# Fitting an antibody to a YafQ family toxin

The site on this YafQ family toxin, from a type II toxin-antitoxin system, mixes hydrophobic side chains with polar groups across helices, strands and loops. A binder must displace water from this surface while compensating for the hydrogen bonds that water supplied.

Target sequence: MTKIKIRQTRTFKRELKTLGKQHYPVSLIADCIQAIVTKDNAKKARIHDHALQGQWQGFREFHPARLQKHHGHYDGWIVIYQIDQSILTLTLVTTGSHDVLRIKKKSSF

Starting antibody Fv: VH: EVQLVESGGGLVQPGGSLRLSCAASGFQIYLERVHWVRQAPGKGLEWVASIFQFFGQTYYADSVKGRFTISADTSKNTAYLQMNSLRAEDTAVYYCARDANSRTPPNGPLYWGQGTLVTVSS VL: DIQMTQSPSSLSASVGDRVTITCRASQSIGNDLAWYQQKPGKAPKLLIYSGHKLQSGVPSRFSGSRSGTDFTLTISSLQPEDFATYYCQQYYNHPGGYFTFGQGTKVEIK

Predicted starting complex, target first:
Amino acid sequence: MTKIKIRQTRTFKRELKTLGKQHYPVSLIADCIQAIVTKDNAKKARIHDHALQGQWQGFREFHPARLQKHHGHYDGWIVIYQIDQSILTLTLVTTGSHDVLRIKKKSSF
Amino acid sequence: EVQLVESGGGLVQPGGSLRLSCAASGFQIYLERVHWVRQAPGKGLEWVASIFQFFGQTYYADSVKGRFTISADTSKNTAYLQMNSLRAEDTAVYYCARDANSRTPPNGPLYWGQGTLVTVSS
Amino acid sequence: DIQMTQSPSSLSASVGDRVTITCRASQSIGNDLAWYQQKPGKAPKLLIYSGHKLQSGVPSRFSGSRSGTDFTLTISSLQPEDFATYYCQQYYNHPGGYFTFGQGTKVEIK
Repeated sequence: MTKIKIRQTRTFKRELKTLGKQHYPVSLIADCIQAIVTKDNAKKARIHDHALQGQWQGFREFHPARLQKHHGHYDGWIVIYQIDQSILTLTLVTTGSHDVLRIKKKSSF
Repeated sequence: EVQLVESGGGLVQPGGSLRLSCAASGFQIYLERVHWVRQAPGKGLEWVASIFQFFGQTYYADSVKGRFTISADTSKNTAYLQMNSLRAEDTAVYYCARDANSRTPPNGPLYWGQGTLVTVSS
Repeated sequence: DIQMTQSPSSLSASVGDRVTITCRASQSIGNDLAWYQQKPGKAPKLLIYSGHKLQSGVPSRFSGSRSGTDFTLTISSLQPEDFATYYCQQYYNHPGGYFTFGQGTKVEIK
């Protein structure tokens, strides 16, 4: 397994606490990141792990709830992350609804 | 293959300090619940401390609060147990252990290291 | 703090015997209970989780059940390799405790 450093932005840490208090299944994020770093292609496809375009070019997103059998209430929940191969670092950038993409700028991170 | 390897055990005098290490391979330690569990000679299992670094969570048994600190260094994929103000009753084999899966209710520790012996004696 | 009272503390049995070990929680823990086997000089091995679910690679002669706060580990036909110490462990997440083990049950050859 490739050694990679995993970190969270200040914004992500705050959002994670908020979603946890709202009873989102936030531990699924950890399982998703494990699948990404171990290159589990079946799980990566299941969570729709993909590159973003436009103002978010260079970032990736996935849907954590899609690891669950029944995910309807939380299907709009996404995580945005970035991998920097030059320093072998995966950064969890922001999480929430698709409105995250419209409201936030990647330059803030 | 998931592996946990403890190190840093040894003989130490009462009041002394010791740092145990738990080197993990086959998984990212940042993303899993990791525990220290100890067993005094001829005695049962006793939970000592837990860390889930993804959520910034640490937990301690009452018997070690204020004396022991659990931490992890994700760049080294290693967990640590800093043990200060050691007492004779801290003498035990210390196991590092990991839950099967951090997203579901814990299944209890599934993966265990081989243990490292700490002896606190004058 | 959730106390786990395990009984008996030891028992003697012969190969082929049915063995039953009981663990009682001091409060409701749902199904958040695991059973472990430990042999001398070895790390514990997980047998049962969620009160009744068999861990992969564990023989089907092991089973777990729950009635309220009472949990039971059963070995339907004891084998020579089953002589060991068995521990229950609660993992119910609540304030004041993360998890605790029962005191252990030593299963010895008669």

All structures and effects on binding come from computation, not measurement. Numbering runs sequentially along each chain rather than following an antibody scheme. Each design is compared with the parent sequence, meaning the best one so far.

## Design 1

Does the heavy-chain Phe54Leu + Arg103Glu variant hold onto the target as well as before?

Result: No, it is predicted to hold less well. Heavy-chain Phe54 nestles against target Leu16, Ile29, Ala30 and Leu92, while heavy-chain Arg103 forms a salt bridge with target Asp31. Leucine may underfill the patch and glutamate may repel Asp31, but no reliable complex emerges and the swaps cannot be judged separately.

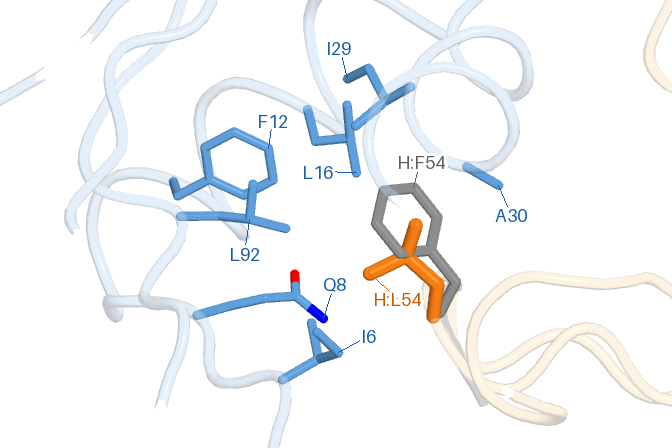
Heavy-chain Phe54Leu, with the old side chain gray, the new one orange and target residues, including Leu16, Ile29 and Leu92, blue. Dashes in these pictures mark polar contacts in a single prediction; only those that persist from model to model count as bonds in the text.

## Design 2

True or false: heavy-chain Tyr30Phe + Ser102Ala strengthens binding.

Result: False; predicted binding weakens, and the antibody's placement becomes uncertain. Heavy-chain Tyr30 rests on target Ile6 and hydrogen-bonds to target Gln8, whereas heavy-chain Ser102 only grazes target Asp31. Each swap removes a hydroxyl, and either could be responsible.

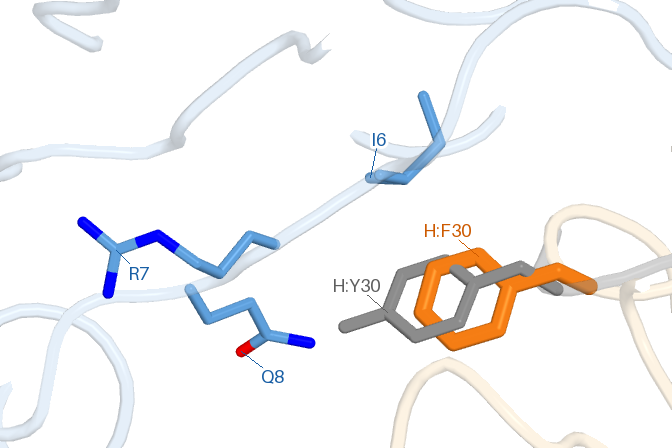
Heavy-chain Tyr30Phe beside target Ile6, Arg7 and Gln8.

## Design 3

If heavy-chain Tyr30Ser were made, would binding suffer?

Result: Yes, it is expected to suffer, with no dependable binding geometry. Serine keeps a hydroxyl but is probably too short to reproduce tyrosine's contacts with target Ile6 and Gln8, which seem useful in this parent sequence.

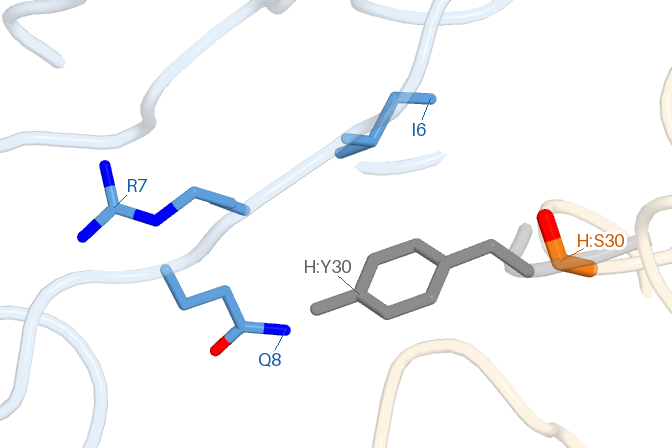
Heavy-chain Tyr30Ser near target Ile6, Arg7 and Gln8.

## Design 4

Does heavy-chain Phe55Leu favour or disfavour binding?

Result: It strongly favours predicted binding and enters the parent sequence. Leucine meets target Leu16, Val26 and Ser27 just as the ring does, so its smaller shape may let the loop settle better. Heavy-chain Phe52 gains contact with target Ser27 and Ala30, and heavy-chain Gln28 trades contact with target Ile6 for a hydrogen bond to the target Ile4 backbone. Heavy-chain Glu32 loses its hydrogen bond to target Gln34.

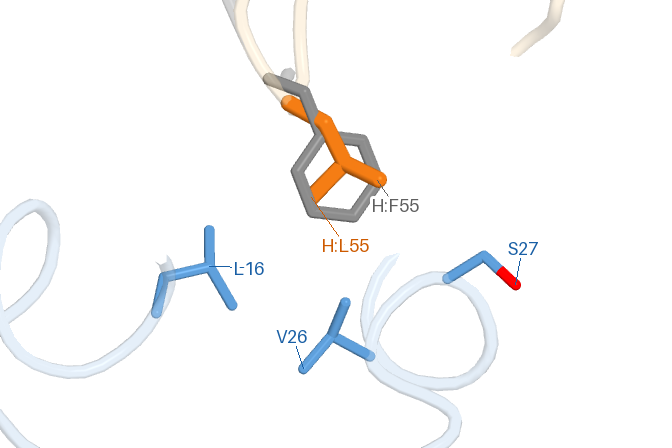
Heavy-chain Phe55Leu beside target Leu16, Val26 and Ser27.

## Design 5

True or false: compared with the parent sequence, heavy-chain Gln28Lys changes binding very little.

Result: False; modelled binding deteriorates. Lysine keeps the bond to target Ile4, adds one to the target Thr2 backbone, lies against target Ile6 and bonds through its own backbone to target Gln34. Heavy-chain Glu32 also regains its bond to Gln34. These added contacts do not explain the decline.

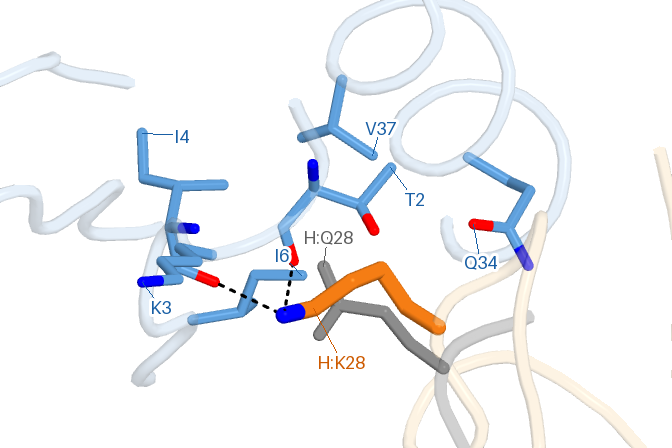
Heavy-chain Gln28Lys with target Thr2, Ile4, Ile6 and Gln34.

## Design 6

Does the heavy-chain Gln28Lys + Glu32Ala variant bind less well than the parent sequence?

Result: No, it is predicted to bind better, and both swaps are kept. Lysine makes the same contacts as in design 5, alanine just brushes target Gln34, and heavy-chain Ser102 gains backbone hydrogen bonds to target Ser27 and Asp31.

Only Glu32Ala separates this design from design 5, so it earns the credit when lysine is present. Removing water from glutamate's charge may cost more than its hydrogen bond repays.

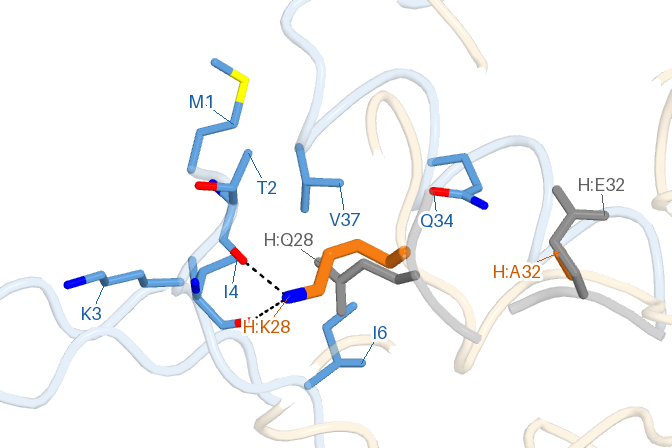
Heavy-chain Gln28Lys + Glu32Ala with target Thr2, Ile4, Ile6 and Gln34.

## Design 7

Does the heavy-chain Lys28Ile + Ser102Arg variant still grip the target as well as before?

Result: No, its computed grip is weaker. Isoleucine reaches target Val37 and retains the backbone bond to target Gln34, but its side chain cannot hydrogen-bond to target Thr2 or Ile4. Arginine, perhaps too bulky here, loses serine's bonds to target Ser27 and Asp31. Either loss could matter.

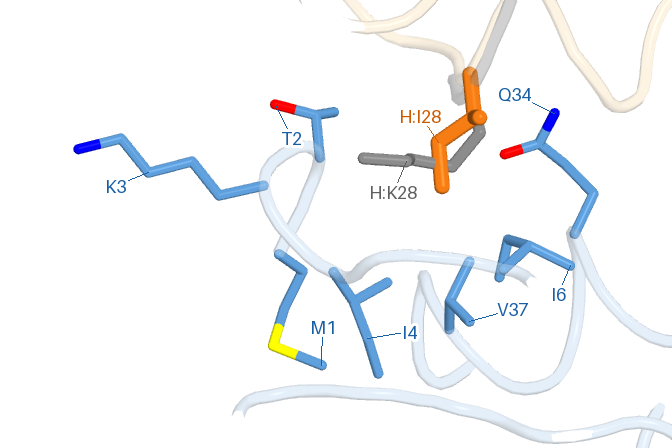
Heavy-chain Lys28Ile near target Thr2, Ile4, Gln34 and Val37.

## Design 8

True or false: heavy-chain Phe27Leu + Leu31Asp strengthens binding.

Result: False; predicted binding is far weaker, with no trustworthy complex. Heavy-chain Phe27 hardly reaches target Gln34, but heavy-chain Leu31 sits against target Ile6, Ala30, Ile33 and Gln34. Burying a charge on that largely nonpolar patch is a plausible cause, though the paired swaps leave this unproven.

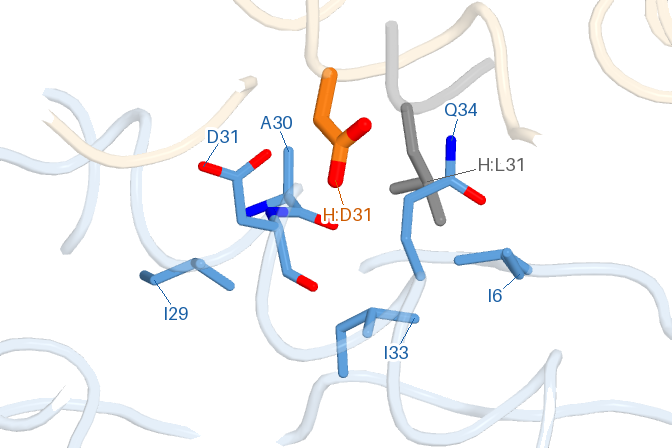
Heavy-chain Leu31Asp, overlaid on the earlier design's pose, near target Ile6, Ala30, Ile33 and Gln34.

## Design 9

If heavy-chain Tyr30Asn + Leu55Lys were made, would binding suffer?

Result: Yes, it is expected to suffer greatly, and the antibody cannot be placed reliably. Asparagine removes the ring that covers target Ile6, while lysine brings a charge to where leucine meets target Leu16 and Val26. Both may sacrifice hydrophobic contact.

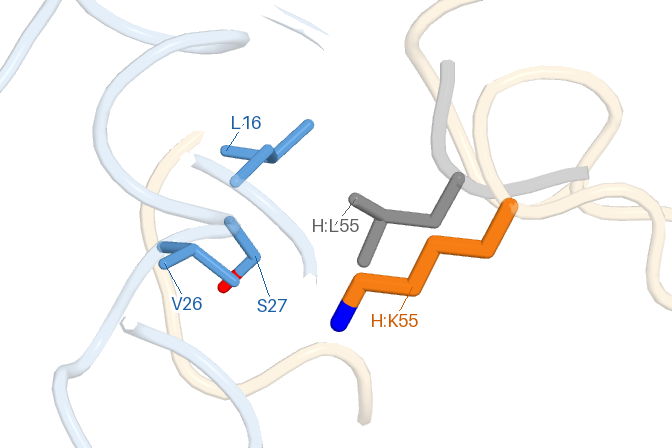
Heavy-chain Leu55Lys, overlaid on the earlier design's pose, near target Leu16, Val26 and Ser27.

## Design 10

Does heavy-chain Tyr30Glu + Ser102Ala favour or disfavour binding?

Result: It favours modelled binding, and both swaps join the parent sequence. Glutamate loses the bond to target Gln8 and only skims target Ile6. Alanine gives up serine's side-chain bond to target Asp31 but preserves the backbone bonds to target Ser27 and Asp31. Heavy-chain Leu55 regains contact with target Ser27, while heavy-chain Phe54 loses its backbone bond to target Gln8.

The contacts do not readily explain the gain. Ser102Ala also appears in the weaker design 2, so the accompanying residues seem to matter.

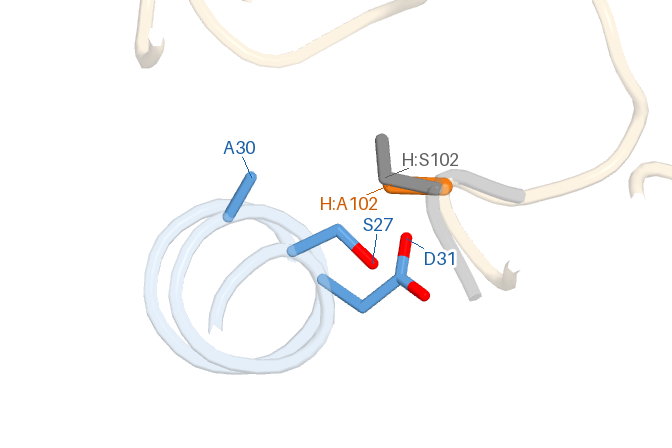
Heavy-chain Ser102Ala beside target Ser27, Ala30 and Asp31.

## Design 11

True or false: compared with the parent sequence, heavy-chain Leu31Pro changes binding very little.

Result: False; predicted binding deteriorates sharply, leaving the arrangement uncertain. Leucine covers target Ala30, Ile33 and Gln34. Proline probably cannot fill the same space, and its ring may distort the loop.

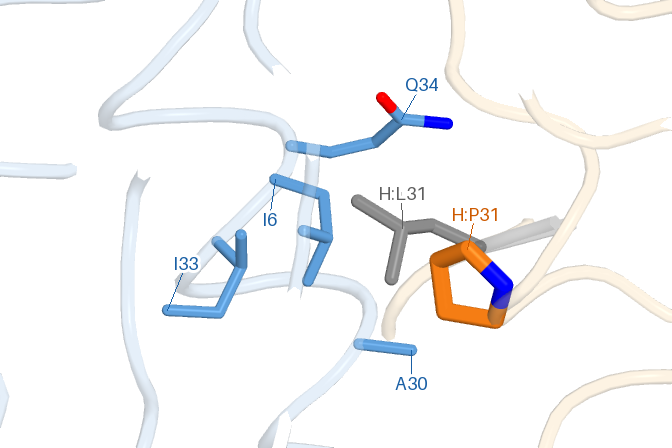
Heavy-chain Leu31Pro, overlaid on the earlier design's pose, near target Ala30, Ile33 and Gln34.

## Design 12

Does the heavy-chain Leu31Phe variant bind less well than the parent sequence?

Result: Yes, it is computed to bind far less well, without a convincing complex. Phenylalanine is also hydrophobic, so the surface at target Ala30, Ile33 and Gln34 appears to select for leucine's size and shape too.

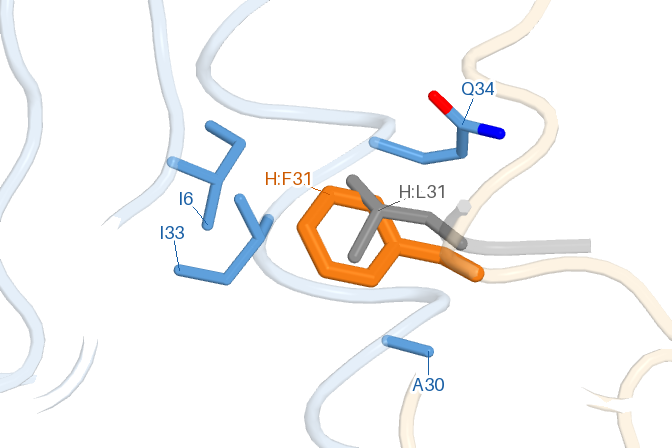
Heavy-chain Leu31Phe, overlaid on the earlier design's pose, near target Ala30, Ile33 and Gln34.

## Design 13

Does the heavy-chain Leu31Gly + Ala102Val variant hold onto the target as well as before?

Result: No, its predicted hold is much weaker and its placement unclear. Glycine removes the side chain facing target Ala30 and Ile33, while branched valine might disturb alanine's backbone bonds to target Ser27 and Asp31. Their contributions cannot be separated.

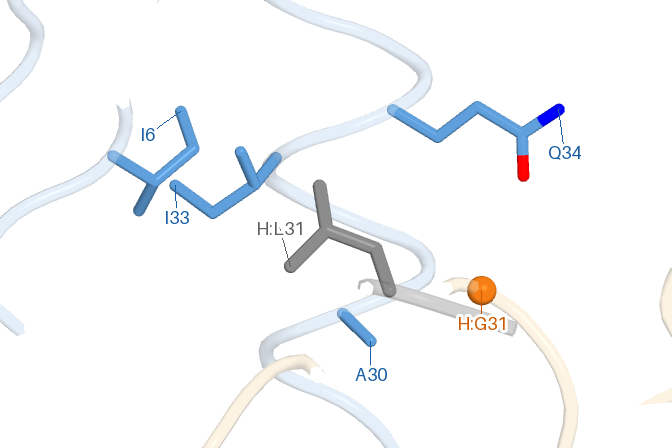
Heavy-chain Leu31Gly with target Ile6, Ala30, Ile33 and Gln34.

## Design 14

True or false: heavy-chain Arg33Asn strengthens binding.

Result: False; modelled binding gets weaker. Arginine makes only glancing contact with target Ser27, and asparagine makes none consistently. So small a change in contact offers little explanation.

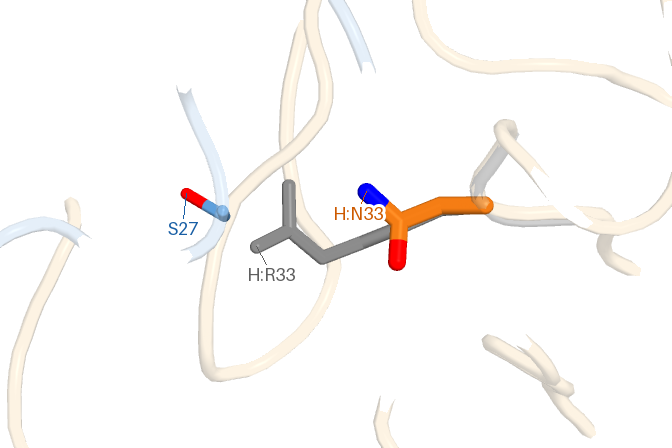
Heavy-chain Arg33Asn near target Ser27.

## What the target asks of a binder

Design 10 is the best overall, with far better predicted binding than the start. It carries heavy-chain Gln28Lys + Tyr30Glu + Glu32Ala + Phe55Leu + Ser102Ala, and its light-chain sequence is unchanged.

Final sequence: VH: EVQLVESGGGLVQPGGSLRLSCAASGFKIELARVHWVRQAPGKGLEWVASIFQFLGQTYYADSVKGRFTISADTSKNTAYLQMNSLRAEDTAVYYCARDANARTPPNGPLYWGQGTLVTVSS VL: DIQMTQSPSSLSASVGDRVTITCRASQSIGNDLAWYQQKPGKAPKLLIYSGHKLQSGVPSRFSGSRSGTDFTLTISSLQPEDFATYYCQQYYNHPGGYFTFGQGTKVEIK

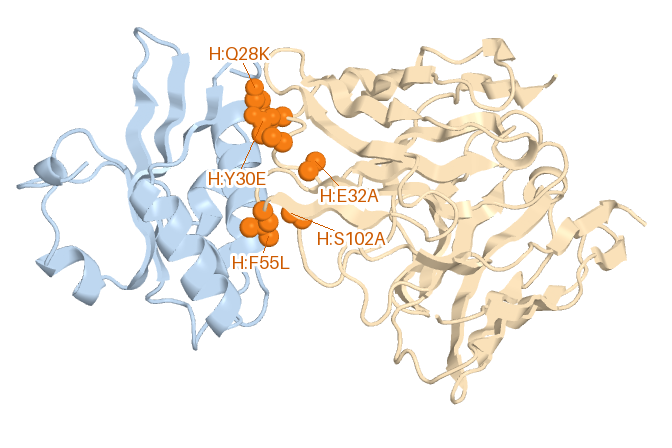
The whole final complex, with the target pale blue, the binder pale orange and side chains that differ from the start as orange spheres.

The predictions favour a hydrophobic core of well-sized heavy-chain residues: Leu31 on target Ala30 and Ile33, Phe52 on target Ser27 and Ala30, Phe54 among target Leu16, Ile29 and Leu92, and leucine rather than phenylalanine at 55, on target Leu16 and Val26.

Around it, heavy-chain Lys28 hydrogen-bonds to the target backbone at Thr2 and Ile4, and is favoured when heavy-chain position 32 holds alanine rather than glutamate. A small residue at heavy-chain position 102 allows backbone bonds to target Ser27 and Asp31, while heavy-chain Arg103 bonds to the target Leu67 backbone.

The predictions argue against replacing heavy-chain Leu31 or Arg33. Less certainly, since the evidence comes from paired swaps, they also disfavour charges in the hydrophobic core and bulk at heavy-chain position 102.